# Reading an antibody interface, mutation by mutation

The target is a bacterial plasmid stabilization system protein: MDIRFYEAAEAELDEAIAYYEHQLPGLGVRYRLAIQAALQRIAQFPEAYPPLSRRTRRCLVNGFPYGVIYRIEERTISIVAIAHLHRRPNYWTSRS

The starting binder is an antibody Fv: VH: EVTLKESGPALVKPTQTLTLTCTFSGFSLSYSDRGLGWIRQPPGKALEWLANIGTLDVKYYNPSLKNRLTISKDTSKNQVVLTMTNMDPVDTATYYCARREKGRIDVWGQGTMVTVSS VL: DIQMTQSPSSLSASVGDRVTITCLASEDISNYLAWYQQKPGKAPKLLIYAASTLQSGVPSRFSGSGSGTDYTLTISSLQPEDFATYYCQQGPTGEWTFGGGTKVEIK

Computed backbone of the complex, before any changes:
Amino acid sequence: MDIRFYEAAEAELDEAIAYYEHQLPGLGVRYRLAIQAALQRIAQFPEAYPPLSRRTRRCLVNGFPYGVIYRIEERTISIVAIAHLHRRPNYWTSRS
Amino acid sequence: EVTLKESGPALVKPTQTLTLTCTFSGFSLSYSDRGLGWIRQPPGKALEWLANIGTLDVKYYNPSLKNRLTISKDTSKNQVVLTMTNMDPVDTATYYCARREKGRIDVWGQGTMVTVSS
Amino acid sequence: DIQMTQSPSSLSASVGDRVTITCLASEDISNYLAWYQQKPGKAPKLLIYAASTLQSGVPSRFSGSGSGTDYTLTISSLQPEDFATYYCQQGPTGEWTFGGGTKVEIK
């Protein structure tokens, strides 16, 4: 299945990568690889991860306090948010 | 300063494969991706998005052309490459490289005219 | 796929006129809409993004409005340099769909 990002999710990802790279050189790269691994798991097994709402699921990012919030659509998986686990649940629901 | 430069053949014969290269400067793709992509415009006609490559090398293709297009990037050369197979005279157009950042296409190349004729 | 319907396809106007161009999306695009100006032989130039935010260096006579599926570009007092073709472009996701364009011609 094809992956697509909501722009708000892309912005969250870019911010997190920059944050970790600023904390330690190379940590942003490790974070990016962890996100890529999560996206591969979602693409391979879209229904394997717990529902978060009627339309969304969350796949946890290994080694980082983040979840990938996604929707399964007919031919695509839409990435709705790249959410830090301590953020308010469902803050992305205004995203269509 | 961000710049984008298209390069490739000006003339292609029908059925041949077009390869276009966009060379970019003024930003890095090493740790934070932006969307880089291709838009074409036949003479006197509307802009048509072709493909782009974004965060985590996620690739997006115009569905009507998806089976003919391949996009890739080479960060070591600061290049994004578009390949379009089975060219036809109706594909004659100016081809633009463009960057999207935060929901807008903020940088455009000059464009390169590609003519497809026998 | 999100379809973008831009209207009118062309219009004729005089300097000083108020010009309105409409873009209709086939589904809610949540204000992820941009407007571009293109003059003959040149690459497009960004005018407005996020439906209503004016790009730096763009004259204030340009404004954008709308929400959901319906979006509008307005030129409050048309100037000689504004005769061009205008495009909307949507992107709440990574796809870059353009409208069909509106050619603004001198009357």

The site combines a strand (I3, R4, F5), the loop residue Y6, and a helical surface bearing acidic E7, E10 and D14 as well as L13, R32 and Q36. Target residues have no prefix, while H: and L: mark the antibody's heavy and light chains, each numbered sequentially. Nothing here is measured; every structure and outcome is a prediction. Each mutant is made from the baseline, the best design so far, and compared with it.

## 1. H:G54D and L:E95Q

Following H:G54D and L:E95Q, how does binding compare with the baseline? It is predicted to be far worse. L:E95 forms a salt bridge with R4, which neutral glutamine cannot keep, while H:G54 has no lasting contact. The mutant cannot be placed reliably on the target, and either mutation could be responsible.

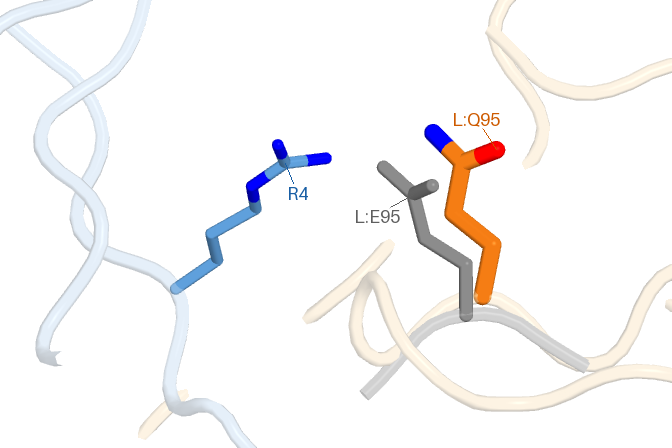
L:E95Q beside R4, with the old side chain gray, the new one orange and the target blue. Only one of the repeated predictions is pictured each time, with dashes for its possible hydrogen bonds; the text counts only contacts that most of the models share.

## 2. H:Y31D and L:S30T

With H:Y31D and L:S30T, does the binder become less sticky? No, it is modelled as about equally sticky. H:Y31 rests against E21 and V29, contacts that aspartate gives up, and L:T30 grazes S94 where serine had no regular partner. A salt bridge from H:K66 to D2 also goes. These contacts seem dispensable, but without a gain the baseline stands.

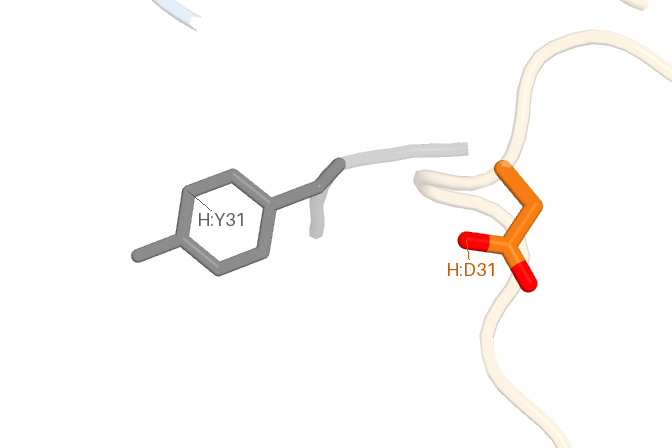
A close view of H:Y31D.

## 3. H:T55S and L:Y32E

Do H:T55S and L:Y32E improve or worsen binding? They worsen it greatly in the prediction. H:T55 lies against E10 and L:Y32 against E7, and the mutant finds no convincing position. A glutamate facing E7 could be repelled, though this pair alone cannot establish that.

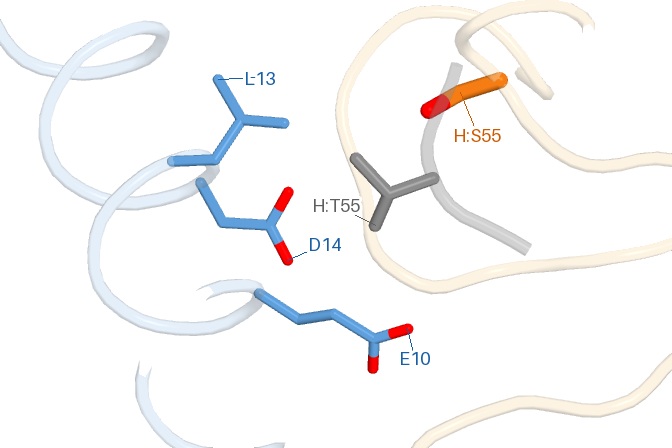
H:T55S with target residues E10, L13 and D14.

## 4. H:L56D

Is H:L56D expected to keep, gain or lose binding? It is likely to lose a great deal. H:L56 nestles among F5, L13, R32 and Q36, and no dependable complex emerges with aspartate. Burying a charge beside F5 and L13 probably costs more than nearby R32 can repay.

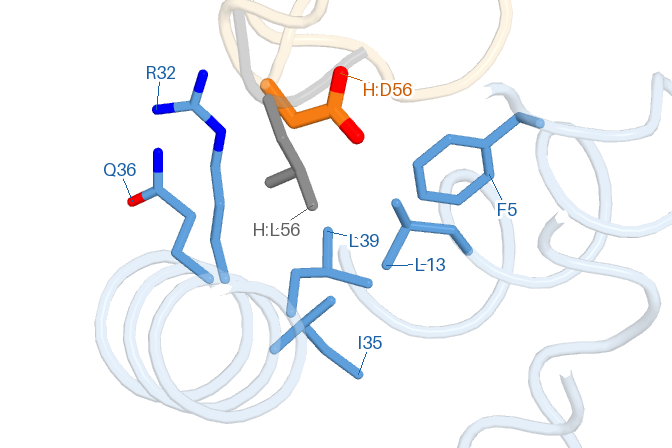
H:L56D among target residues F5, L13, R32, I35, Q36 and L39.

## 5. H:L56I

Suppose we introduce H:L56I: is binding predicted to drop? Yes, steeply. Isoleucine matches leucine in size and greasiness, yet the binding geometry again becomes uncertain. It branches closer to the backbone, which suggests that the pocket around F5 and L13 selects for shape as well as hydrophobicity.

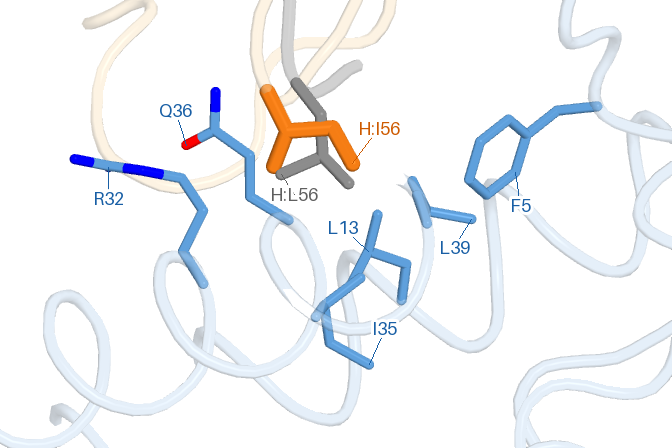
H:L56I amid the target's F5, L13, R32, I35, Q36 and L39.

## 6. H:D57W and L:E95Y

After H:D57W and L:E95Y, does the binder attach better? No, it is computed to attach far less well. Tyrosine removes the charge that pairs L:E95 with R4, while tryptophan adds bulk where H:D57 has no regular partner. With no trustworthy model of the complex, we cannot separate these effects.

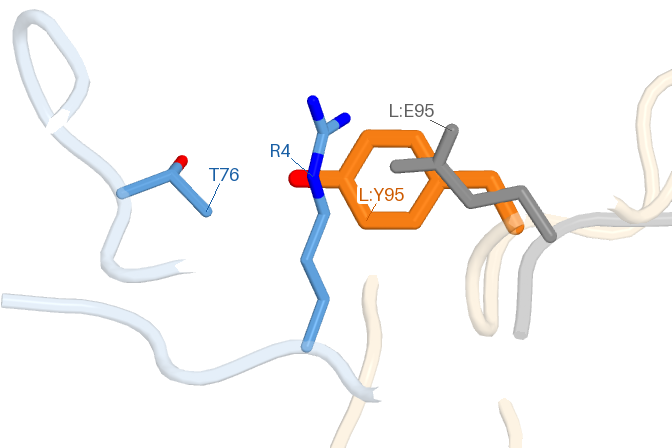
L:E95Y with target residues R4 and T76.

## 7. H:Y31V

How does H:Y31V compare with the baseline? Its predicted binding is comparable, and it is not kept. Valine gives up the ring's contacts with E21 and V29 and only brushes D14. Both aspartate and valine are tolerated here, so the tyrosine probably contributes little.

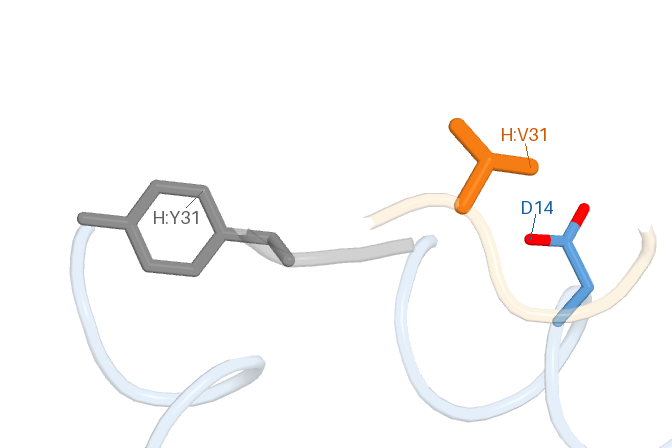
H:Y31V near the target's D14.

## 8. H:G54N and L:Y32K

Do H:G54N and L:Y32K make the binder less sticky? Yes, it is predicted to be far less sticky. Lysine might seem a natural partner for E7, which L:Y32 leans on, but no credible bound arrangement appears. The ring may matter more than charge, or H:G54, despite lacking a stable contact, may need glycine's small size and flexibility.

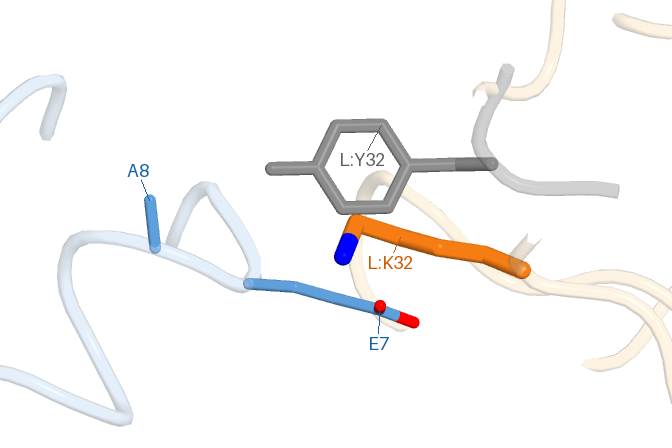
L:Y32K beside target residues E7 and A8.

## 9. H:D33Y and H:D57Y

Does pairing H:D33Y with H:D57Y help or harm binding? It harms modelled binding severely. H:D33 only skims D14, and H:D57 makes no consistent contact. Removing an acid near D14 sounds helpful, but two large rings may distort the loops. The mutant's placement is uncertain, and the old contacts do not explain the loss.

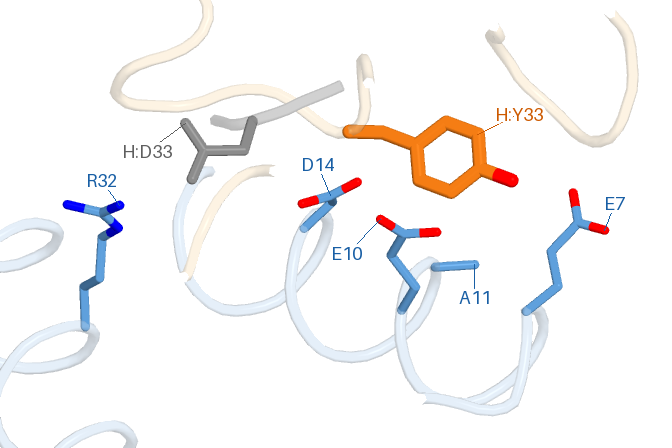
H:D33Y with target residues E7, E10, A11, D14 and R32.

## 10. H:S32D and L:T93E

Should we expect H:S32D with L:T93E to keep, gain or lose binding? We should expect a large loss. H:S32 lightly touches D14, and L:T93 sits against R4 and Y6. Aspartate could repel D14, and glutamate could fit poorly along the strand, but there is no reliable complex to confirm either idea.

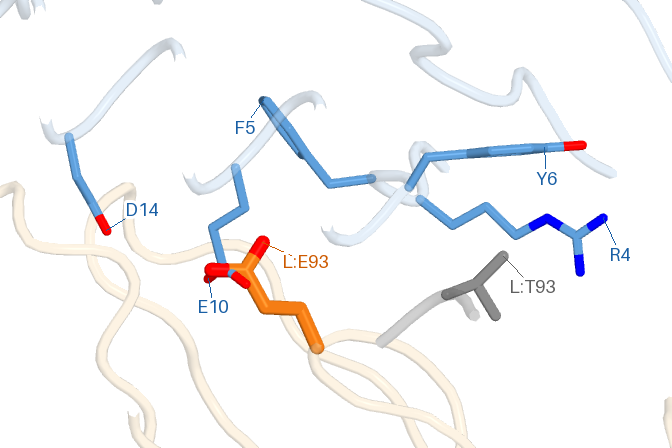
L:T93E with target residues R4, F5, Y6, E10 and D14.

## 11. L:T93I

Assume L:T93I alone: is binding predicted to fall? Yes, sharply. Isoleucine keeps threonine's branching but is larger and lacks its hydroxyl, and the binder no longer settles convincingly against R4 and Y6. This position seems to need a small polar side chain, which would also fit the glutamate result.

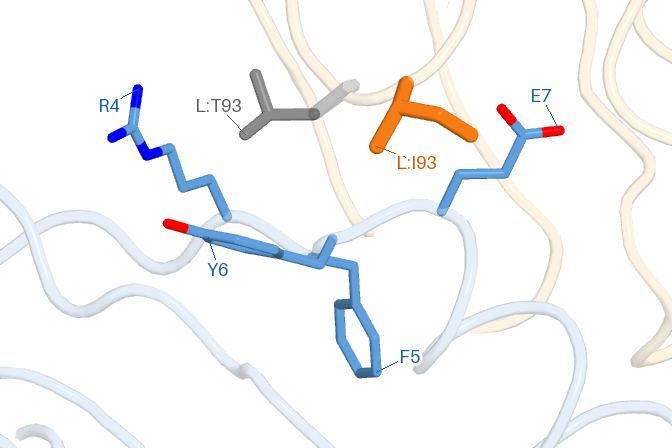
L:T93I alongside the target's R4, F5, Y6 and E7.

## 12. H:T55S and L:G91S

After H:T55S and L:G91S, does the binder attach better than before? Yes, it is predicted to, and both mutations enter the baseline. Where H:T55 simply rests on E10, H:S55 adds hydrogen bonds to it, one involving backbone. L:S91, like the glycine, only grazes E7.

The new bonds offer a plausible explanation, although neither mutation is tested alone. H:T55S also appears in mutant 3, so suspicion there shifts toward L:Y32E.

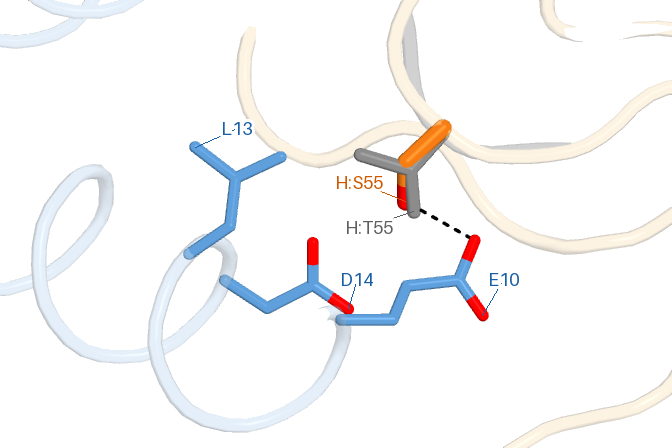
H:T55S beside the target's E10, L13 and D14.

## 13. H:D106W

Following H:D106W, how does the binder compare with this baseline? It is computed to bind better, and the mutation is carried forward. Neither aspartate nor tryptophan holds a contact with the target, but H:R34 gains a salt bridge to D14. The effect is presumably indirect: CDR-H3 may shift, or losing a negative charge may ease the approach to an acidic site.

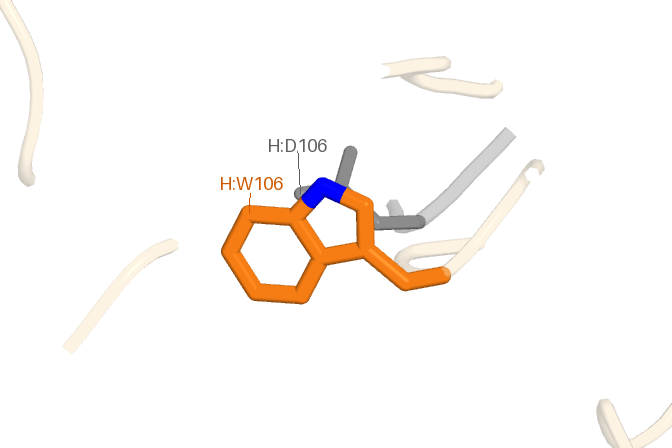
A close view of H:D106W.

## 14. H:S30A and L:P92L

With H:S30A and L:P92L, does the binder lose stickiness? No, it is predicted to become stickier, and both mutations are kept. L:L92 retains proline's backbone-to-backbone hydrogen bond with E7 and adds packing against Y6, while L:T93 now reaches F5. The H:R34 bridge to D14 disappears. Neither H:S30 nor H:A30 engages the target, so leucine is the likelier contributor, though that is unproven.

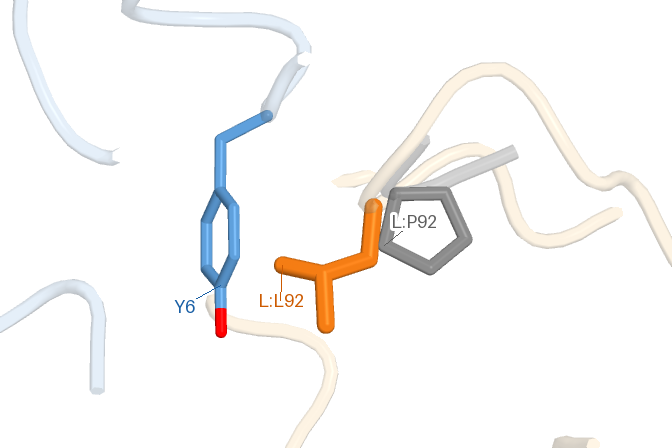
L:P92L next to the target's Y6.

## 15. H:Y60L and L:Y32M

Do H:Y60L and L:Y32M strengthen or weaken binding? They greatly weaken predicted binding. H:Y60 lies along R4 and hydrogen-bonds to the F5 backbone, L:Y32 presses on E7, and neither replacement keeps a stable contact. H:R100 also loses its bridge to E10, and new H:R34 contacts with E10 and D14 do not compensate. At one or both positions, hydrophobicity seems a poor substitute for tyrosine's ring and hydroxyl.

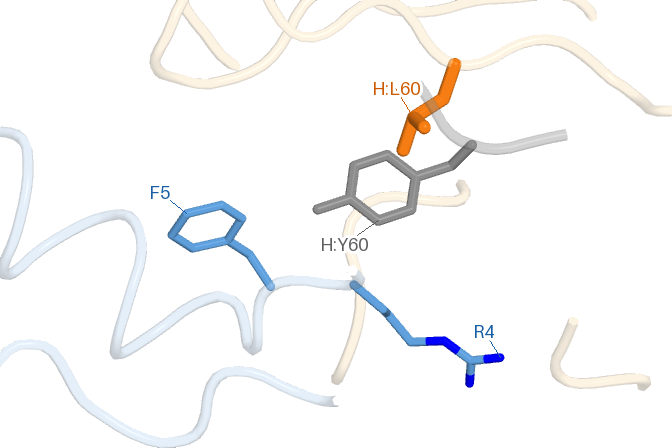
H:Y60L with target residues R4 and F5.

## 16. L:S91Q

Is L:S91Q expected to hold, gain or lose binding? It is likely to lose binding. Glutamine, like serine, hardly touches E7, but its surroundings change. L:Y32 no longer packs against E7 and H:K102 loses a backbone hydrogen bond to it, although H:R100 gains packing there. The longer side chain probably disturbs the group that holds E7.

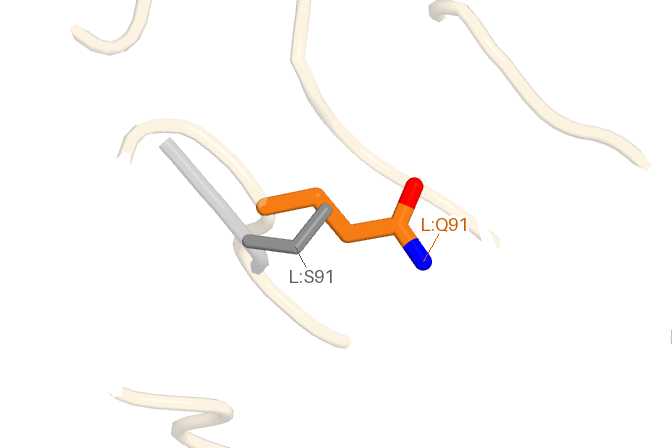
A close view of L:S91Q.

## 17. L:L92E

If we introduce L:L92E, is binding predicted to drop? No, it should stay about level, and the baseline keeps leucine. Glutamate loses the packing against Y6 but preserves the backbone bond with E7. That packing therefore seems optional, and any benefit at this position in mutant 14 may come from removing proline.

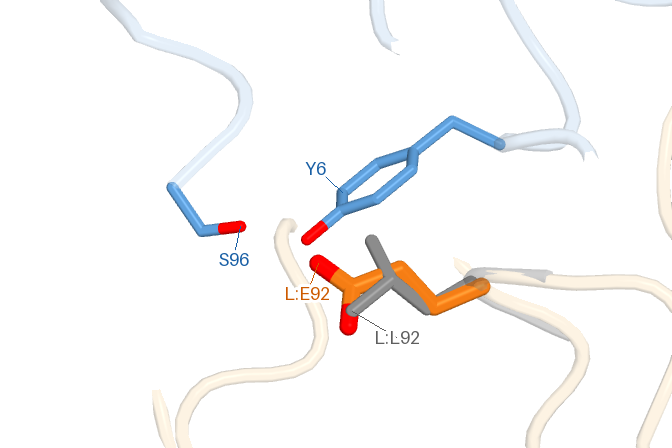
L:L92E with target residues Y6 and S96.

## 18. H:R100Y and L:T93N

After H:R100Y and L:T93N, does the binder attach more firmly? No, its modelled attachment is far weaker. H:R100 forms salt bridges with both E7 and E10, whereas tyrosine offers only a hydrogen bond and packing at E7. L:N93 merely brushes R4 and F5, where threonine fits against R4, F5 and Y6. Backbone bonds from H:K102 and H:G103 to E7 also vanish, and bridges gained by H:R34 and L:E95 do not rescue the mutant. Both mutations plausibly contribute.

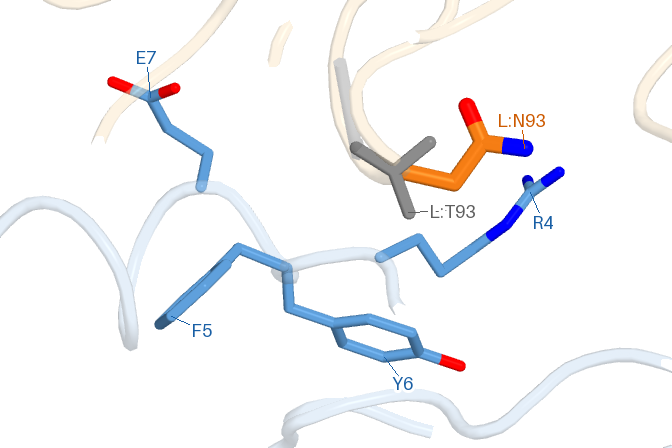
L:T93N alongside target residues R4, F5, Y6 and E7.

## The resulting design

The best design is mutant 14, which carries H:S30A, H:T55S, H:D106W, L:G91S and L:P92L. It is predicted to bind far better than the start, and its interface is modelled with confidence.

Its sequence is: VH: EVTLKESGPALVKPTQTLTLTCTFSGFSLAYSDRGLGWIRQPPGKALEWLANIGSLDVKYYNPSLKNRLTISKDTSKNQVVLTMTNMDPVDTATYYCARREKGRIWVWGQGTMVTVSS VL: DIQMTQSPSSLSASVGDRVTITCLASEDISNYLAWYQQKPGKAPKLLIYAASTLQSGVPSRFSGSGSGTDYTLTISSLQPEDFATYYCQQSLTGEWTFGGGTKVEIK

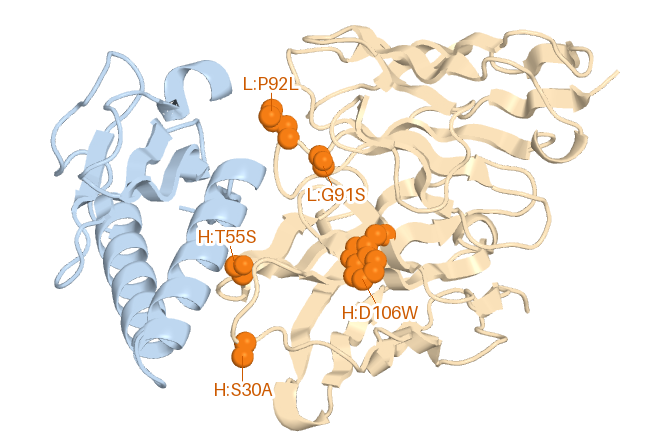
The whole final complex, with the target pale blue, the binder pale orange and the side chains that differ from the start as orange spheres.

## What does this target want?

At the acidic helix, the predictions favor positive charge and hydrogen bonds. H:R100 spans E7 and E10, H:S55 bonds to E10 and D14, and E7 is further held by the backbones of H:K102 and H:G103 and the ring of L:Y32. Away from direct contact, tryptophan is preferred to aspartate at H:106.

Around the strand, they favor a close fit: leucine at H:56 in the pocket by F5 and L13, H:V58 against F5, tyrosine at H:60 reaching the F5 backbone, and threonine at L:93. L:91 is best kept small. L:92 accepts leucine or glutamate while its backbone bonds to E7, and H:31 tolerates quite different side chains.

The predictions argue against charge or early branching at H:56, larger residues at L:93, and glutamine at L:91. Replacing H:G54, H:D57, H:Y60, H:R100, L:Y32 or L:E95 also looks risky, though that evidence comes only from paired mutations.